# Reading a Nanobody Interface, One Mutation at a Time

Target, a PTS sugar transporter subunit IIA from Vibrio (possibly one domain of it): MKTDEVIVKDVAGLHARPASLLVKSAKKFDADVFLEYDNKKANAKSIMALMKLGVKGGGKVTIWADGADEDVAVSEIVKSISSNFK

Starting binder, a nanobody: QVQLVESGGGVVQTGDSLMLSCTVSGHISSDYLVGWFRQTPRKQREFVAAILVSLGDTIYGNSVKGRFTVSRDNAKNMVYLRMNSLKPEDTAVYFCAVLIGEVGDVEDPEDYKYWGQGTQVTVSS

Predicted complex (target, then binder):
Amino acid sequence: MKTDEVIVKDVAGLHARPASLLVKSAKKFDADVFLEYDNKKANAKSIMALMKLGVKGGGKVTIWADGADEDVAVSEIVKSISSNFK
Amino acid sequence: QVQLVESGGGVVQTGDSLMLSCTVSGHISSDYLVGWFRQTPRKQREFVAAILVSLGDTIYGNSVKGRFTVSRDNAKNMVYLRMNSLKPEDTAVYFCAVLIGEVGDVEDPEDYKYWGQGTQVTVSS
């Protein structure tokens, strides 16, 4: 298992469009991938779970990955979130 | 079980507006998304828009952003697609579909479990 933290820069938070892009990124990896925010954990491969997580702009999320490619998964997802999916 | 019926398709002219409806019949015990897709001959289905019915959050495809809106009426189990400023490029068969389950990409038609039969929209130049 690999974890890391990142700040969601988008002022609207992890709303529907960033959440959709995050799902596309997370689905590339074999590892299980989760986001944690405000003591809630969401499957990063589920658009519905991410939308319901309710991450606010400026919110700090913890990325969890567990699997063969867990290190790459955490690194790439942190990079995507920190760059606002550019 | 779950059945989807689209309505409101037809022939319109460039610049016109049209509203499609999707009726969701049957019971879905979990939360779900209703997505709109469109298909032209010899092309794969293109994502148009989606709405999370519990929260009302929406997602739009790039080609329709700013022109189309999706909305819901949960009391009637209906979802609407209002299409403004229609162009000949919007001509397609429009489908509504339901995404349920733990894993899913809103833009991937393979992640949608239930589909309607489609309604034709034709935009004349």

Residues are numbered sequentially along each chain shown, so the nanobody numbers follow no antibody scheme.

The site on the target combines helix residues (A16, R17, S20, V23, K24, K27, I47, M48, M51, K52) with N43 on a strand and K45, S46 and G54 in loops. It offers two kinds of surface: greasy patches around I47, M48 and M51, and a generous supply of positive charge from its lysines and R17.

The starting binder meets both. In CDR1, D31 pairs its negative charge with the target's K52, and L33 rests on M48. In CDR2, L52 covers M48 and M51, D57 lies against M51, and I59 fills in beside A16 and I47. In CDR3, D105, E107 and D111 form salt bridges with the target's basic residues, V103 and V106 add nonpolar contact with K45 and I47, and the backbones of E102 and G104 hydrogen-bond to the target.

The structures are computed, and so is every verdict on whether a mutation strengthens, weakens or preserves binding; nothing here was measured.

Each step mutates the reference, meaning the best design so far. At each heading, try guessing the outcome before reading on.

## Step 1: D31G and G101R

Modeling suggests that, upon D31G and G101R, the binder loses affinity for the target. The reference is unchanged. D31 in CDR1 had a salt bridge and packing with the target's K52, while G101 in CDR3 only grazed S46 and M48. The model places neither new residue reliably. Glycine has no side chain to answer K52's charge, a likely cost, but the two mutations came together and their shares cannot be separated.

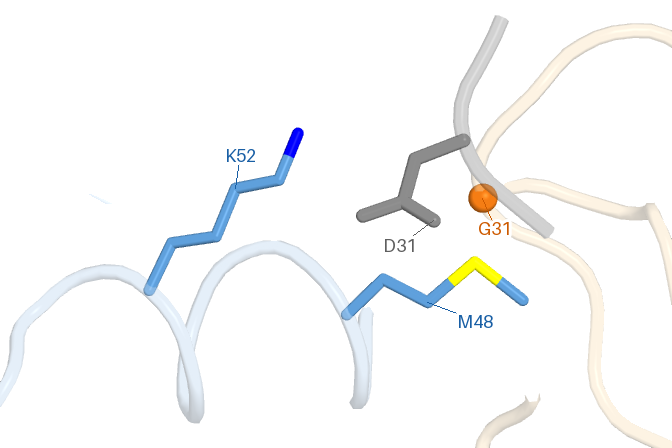
D31G at the binder's CDR1, with the old side chain in gray, the new residue in orange and the target's M48 and K52 in blue. Throughout, dashed lines are the polar contacts of just the one model drawn; the text goes by what most predictions agree on, which may be fewer bonds.

## Step 2: E102V and E107Q

The binder is changed by E102V and E107Q, both in CDR3. What follows for binding, by prediction, is impairment, so the reference stays. E102 used its backbone to hydrogen-bond with the target's S46; E107 made salt bridges with R17 and K24 and lay against K24. Neither replacement has a dependable position in the model. Glutamine is similar in size to glutamate but uncharged, so lost charge pairing may contribute. The pair leaves open which mutation matters more.

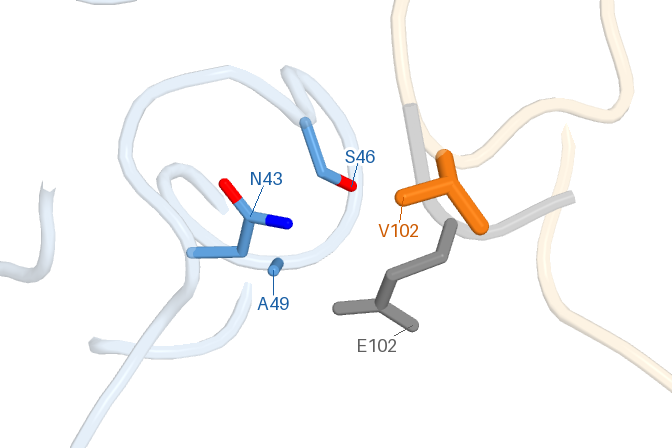
E102V in the binder's CDR3, shown with the target's N43, S46 and A49.

## Step 3: E107Y

E107Y appears, in the model, to impair binding to the target. The reference is kept. This tests E107 alone, where glutamate faces the target's R17 and K24. Tyrosine brings an aromatic ring but no negative charge, and its pose is uncertain. The probable reason for the loss is that bulk does not replace the salt bridges to these two basic residues.

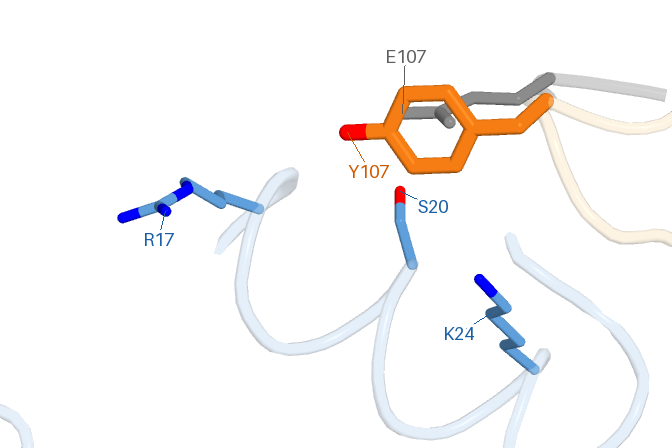
E107Y in the binder's CDR3, facing the target's R17, S20 and K24.

## Step 4: D31M

The binder with D31M should, by prediction, bind the target less avidly than the reference, which therefore stands. Here D31 changes on its own. Methionine could in principle suit a greasy neighbor such as the target's M48, but it cannot form the salt bridge that aspartate makes with K52. That missing charge is the likely problem, although the model gives no trustworthy position for M31.

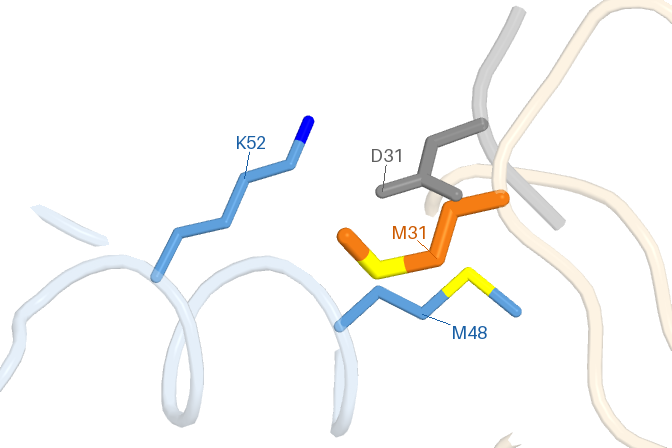
D31M in the binder's CDR1, near the target's M48 and K52.

## Step 5: D57S

Predicted outcome for D57S: no change in affinity. The mutation is not carried forward. D57 in CDR2 lies against the target's M51, and the smaller serine keeps just a light touch there. Meanwhile the binder's L52 gains packing on the target's K52. Since D57 had no salt bridge to lose, removing its charge may cost little.

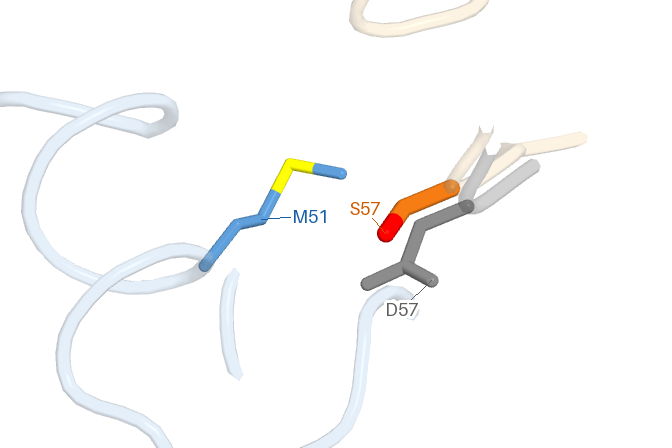
D57S in the binder's CDR2, beside the target's M51.

## Step 6: D31W

D31W is predicted to be a loss for binding, and the reference remains. The CDR1 aspartate that paired with the target's K52 gives way to a large aromatic side chain whose placement the model leaves unsettled. Tryptophan offers plenty of surface but no negative charge. As with methionine, the likely inference is that nonpolar bulk does not compensate for the lost salt bridge.

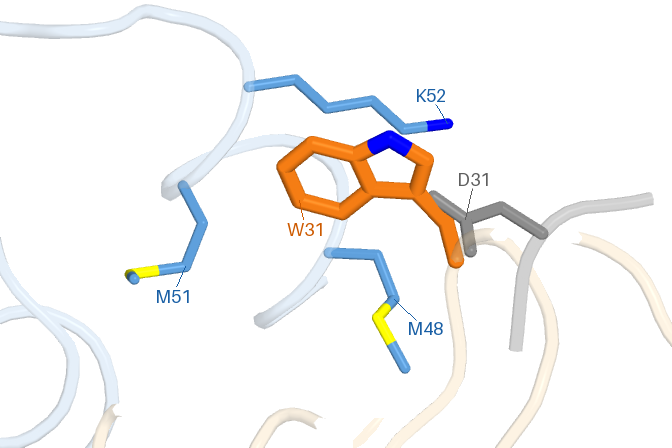
D31W in the binder's CDR1, with the target's M48, M51 and K52.

## Step 7: V106A

Modeling suggests that, upon V106A, the binder gains affinity for the target. V106A is carried forward, and the design bearing it becomes the reference. V106 in CDR3 packed on the target's I47, and the smaller alanine still does. Elsewhere, the binder's L52 now also packs on K52, and E107 adds a hydrogen bond to S20. Perhaps the slimmer side chain lets its surroundings settle more favorably, though the contacts alone cannot prove it.

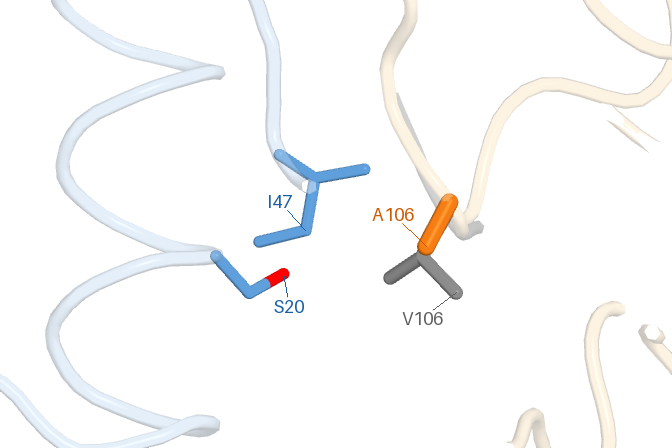
V106A in the binder's CDR3, with the target's S20 and I47.

## Step 8: V103S and D105W

The binder is changed by V103S and D105W. What follows for binding is a predicted impairment, and the reference holds. In CDR3, V103 had packed on the target's K45, while D105 touched V23 and formed a salt bridge with K24. Neither new side chain can be positioned with assurance. Tryptophan cannot supply the charge that aspartate offered K24, a plausible part of the loss, but the joint test does not isolate it.

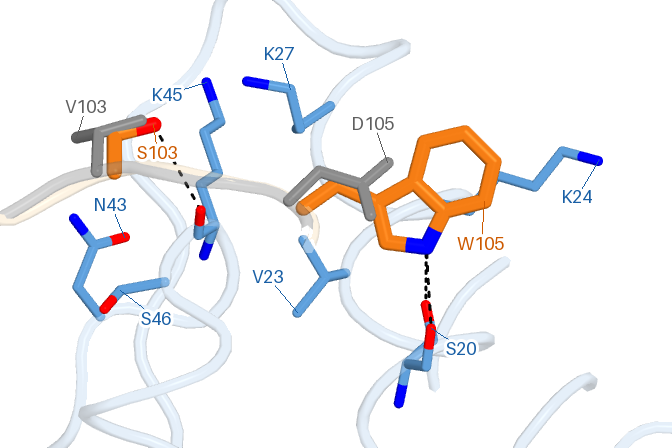
V103S and D105W in the binder's CDR3, with the target's S20, V23, K24, K27, N43, K45 and S46.

## Step 9: G104W

G104W appears, by prediction, to impair binding to the target severely. The reference is retained. G104 sits in CDR3, where its backbone hydrogen-bonds with the backbones of the target's K45 and I47. The model cannot settle on a pose for tryptophan. Going from no side chain to the bulkiest one probably disturbs this close backbone pairing.

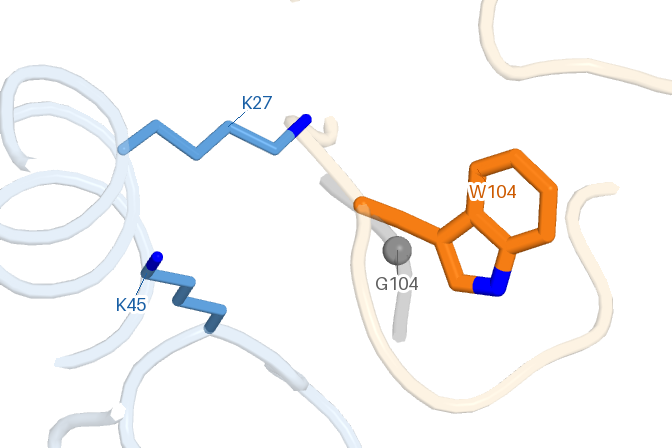
G104W in the binder's CDR3, near the target's K27 and K45.

## Step 10: G104Q

The binder with G104Q should, in the model, bind the target as avidly as the reference. The mutation is set aside. Glutamine keeps the backbone hydrogen bonds with the target's K45 and I47 and adds packing on M48. The position therefore seems to accept some side chain, perhaps because glutamine is less bulky than tryptophan, but the extra contact brings no predicted gain.

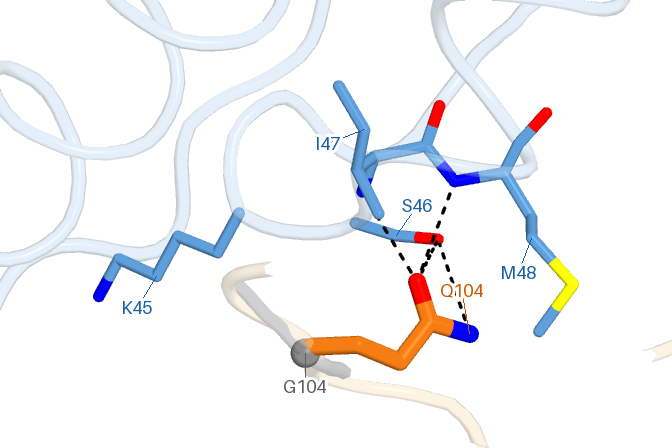
G104Q in the binder's CDR3, with the target's K45, S46, I47 and M48.

## Step 11: V103Q

Predicted outcome for V103Q: no change in affinity. The reference keeps its valine. V103 packs on the target's K45 from CDR3; the longer, polar glutamine has only faint contact with N43, K45 and S46. Spreading light contact over polar neighbors may offset the lost packing, which would make this a tolerant position.

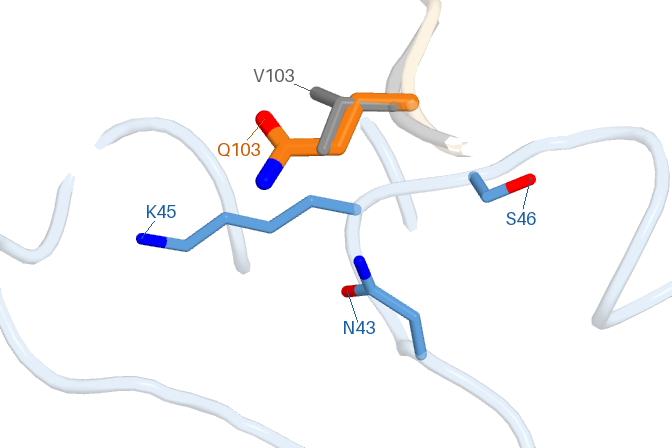
V103Q in the binder's CDR3, with the target's N43, K45 and S46.

## Step 12: T58N

T58N is predicted to be binding-neutral, and it is not adopted. T58 in CDR2 lightly touches the target's A16 and M51, whereas asparagine touches only A16. The neighboring binder residue I59 also loses its packing on M51. One polar side chain replaces another at the margin of the contact, which may be why little changes.

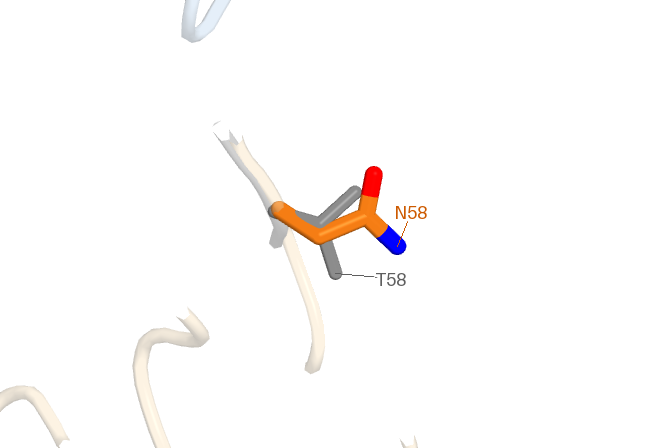
T58N in the binder's CDR2, with no target residue close enough to be drawn.

## Step 13: D108E

Modeling suggests that, upon D108E, the binder retains its affinity for the target. The reference is left alone. D108 in CDR3 has slight contact with the target's K27, and the longer glutamate holds no steady contact. Both carry a negative charge, and so little contact was at stake that a neutral result is unsurprising.

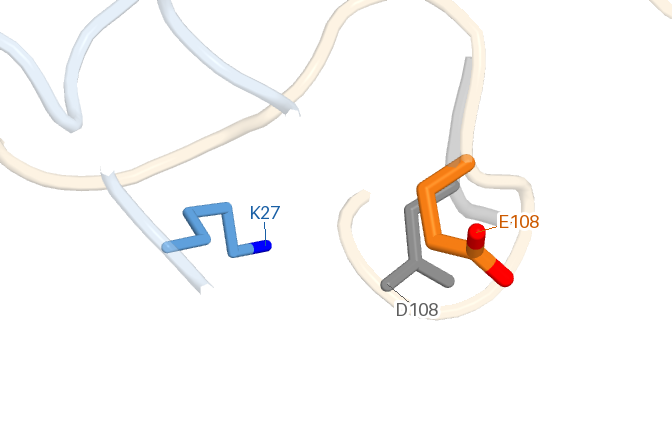
D108E in the binder's CDR3, near the target's K27.

## Step 14: D31W and I59A

The binder is changed by D31W and I59A. What follows for binding is a large predicted impairment, so neither is kept. D31 again gives up its salt bridge with the target's K52. In CDR2, I59 had packed on A16, I47 and M51, a nonpolar surface that small alanine can cover less well. Both new side chains lack a reliable pose. Reduced packing may deepen the loss, but I59A was not tested alone.

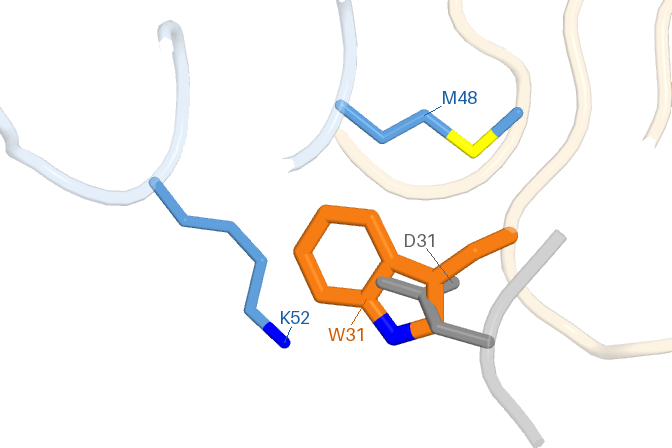
D31W in the binder's CDR1, from the double mutant, with the target's M48 and K52.

## Step 15: I100V

I100V appears, by prediction, to have no effect on binding to the target. The reference carries on with isoleucine. At this CDR3 position, both side chains make the same slight contact with the target's M48. Valine is a little smaller but equally nonpolar, so the exchange probably asks little of the interface.

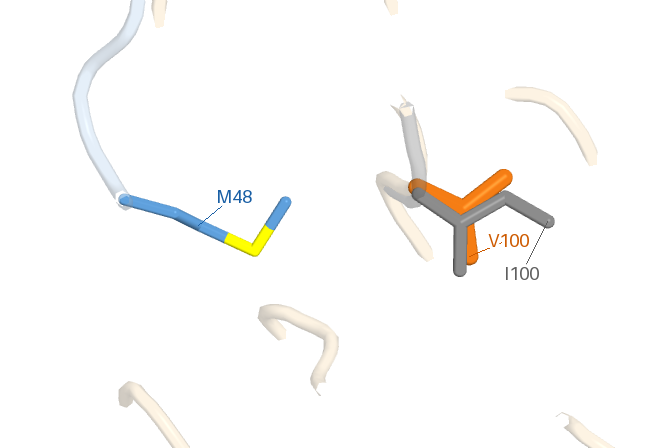
I100V in the binder's CDR3, beside the target's M48.

## Step 16: D31E and L55F

The binder with D31E and L55F should, by prediction, bind the target less avidly than the reference, which stays in place. Glutamate preserves the negative charge of D31 but is longer, and its position opposite the target's K52 is not resolved. In CDR2, L55 had packed on K52, and its aromatic replacement is equally uncertain. Charge alone may not satisfy position 31, yet L55F could also be responsible.

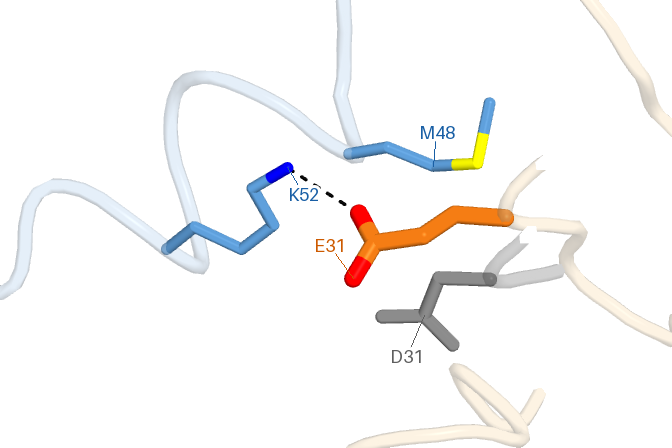
D31E in the binder's CDR1, with the target's M48 and K52.

## Step 17: D31Q and I59Q

Predicted outcome for D31Q and I59Q: a large loss of affinity. The reference is unaffected. Glutamine at 31 lacks the charge that pairs with the target's K52, and glutamine at 59 puts a polar group where isoleucine packed on A16, I47 and M51. Neither is confidently placed. Both changes look unfavorable on chemical grounds, but their contributions remain entangled.

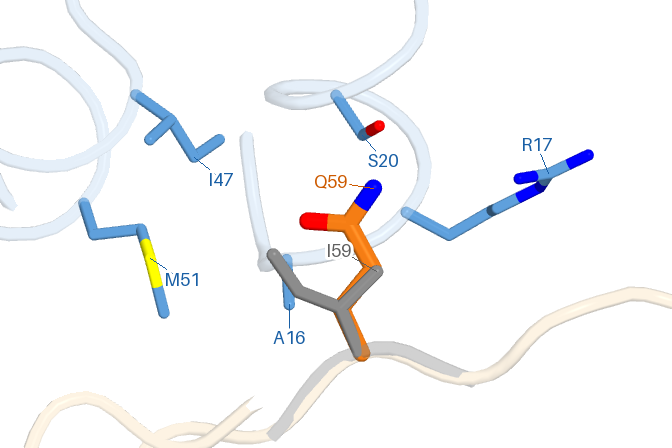
I59Q in the binder's CDR2, laid onto the earlier design's pose, with the target's A16, R17, S20, I47 and M51.

## Step 18: I59L and V103K

I59L and V103K together are predicted to be a gain for binding. Both are carried forward into a new reference. L59 remains nonpolar but now packs on the target's A16 and S20 rather than A16, I47 and M51. K103 still packs on K45. Around them, L33 gains M51, L99 gains M48, and D105 gains a salt bridge with K27 while D111 loses its own. The contacts do not show which mutation helps, and two neighboring lysines offer no obvious charge benefit.

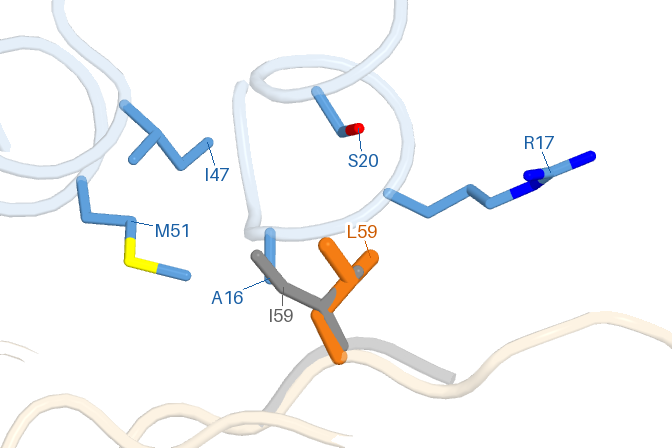
I59L in the binder's CDR2, with the target's A16, R17, S20, I47 and M51.

## Step 19: D57K

Modeling suggests that, upon D57K, the binder gains affinity for the target. D57K is carried forward, updating the reference. Lysine keeps the CDR2 packing on the target's M51 and adds a side-chain hydrogen bond to that residue's backbone. D111 also regains its salt bridge with K27. The longer side chain's new hydrogen bond is a reasonable, though unproven, explanation.

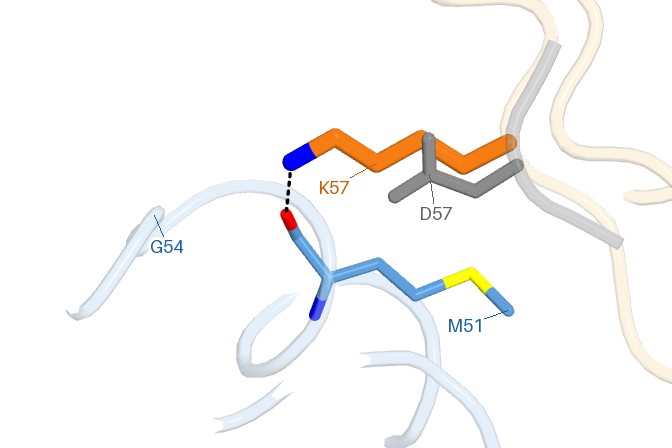
D57K in the binder's CDR2, with the target's M51 and G54.

## The final design

The best design carries V106A, I59L, V103K and D57K, and is predicted to bind far better than the starting binder. Its modelled interface deserves moderate confidence.

Final binder: QVQLVESGGGVVQTGDSLMLSCTVSGHISSDYLVGWFRQTPRKQREFVAAILVSLGKTLYGNSVKGRFTVSRDNAKNMVYLRMNSLKPEDTAVYFCAVLIGEKGDAEDPEDYKYWGQGTQVTVSS

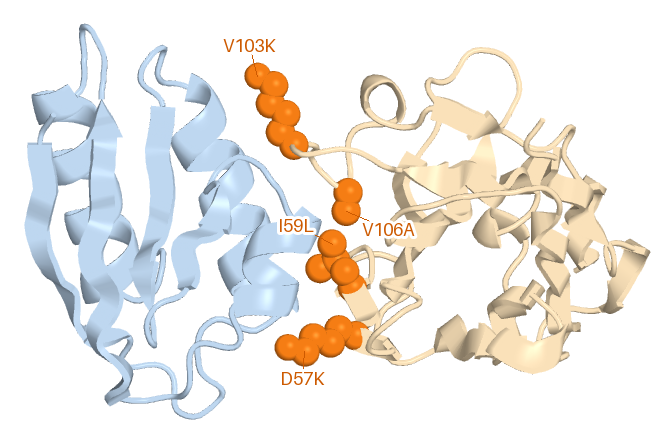
The whole final complex, with the target in pale blue, the binder in pale orange and the side chains that differ from the start as orange spheres.

## What this target wants from a binder

The predictions favor keeping aspartate at binder position 31, opposite the target's K52. Methionine and tryptophan each lose affinity when tested alone there. Glycine, glutamine and glutamate also appear in weaker designs, but always with a second mutation, so the case against them is less certain.

They also favor negative charge in CDR3 facing the target's basic cluster. E107 is the clearest case, since tyrosine alone weakens predicted binding. D105 and D111 make similar salt bridges, but neither was tested by itself. D108 accepts glutamate without penalty.

At position 59, a sizeable nonpolar side chain looks best. Leucine appears in an improved design, while alanine and glutamine appear in much weaker ones, though every test there included another mutation. At 106, small alanine is favored over valine against I47.

At 104, keep the backbone pairing with K45 and I47 clear: glycine and glutamine serve equally well, and tryptophan is to be avoided. Position 57 does not need its original negative charge, since serine is neutral and lysine is predicted to help. Position 103 tolerates glutamine, and lysine fits within an improved pair.

The broader lesson is to match the lysines with well-placed acids, cover the greasy patches with nonpolar side chains, and avoid trading a salt bridge for bulk.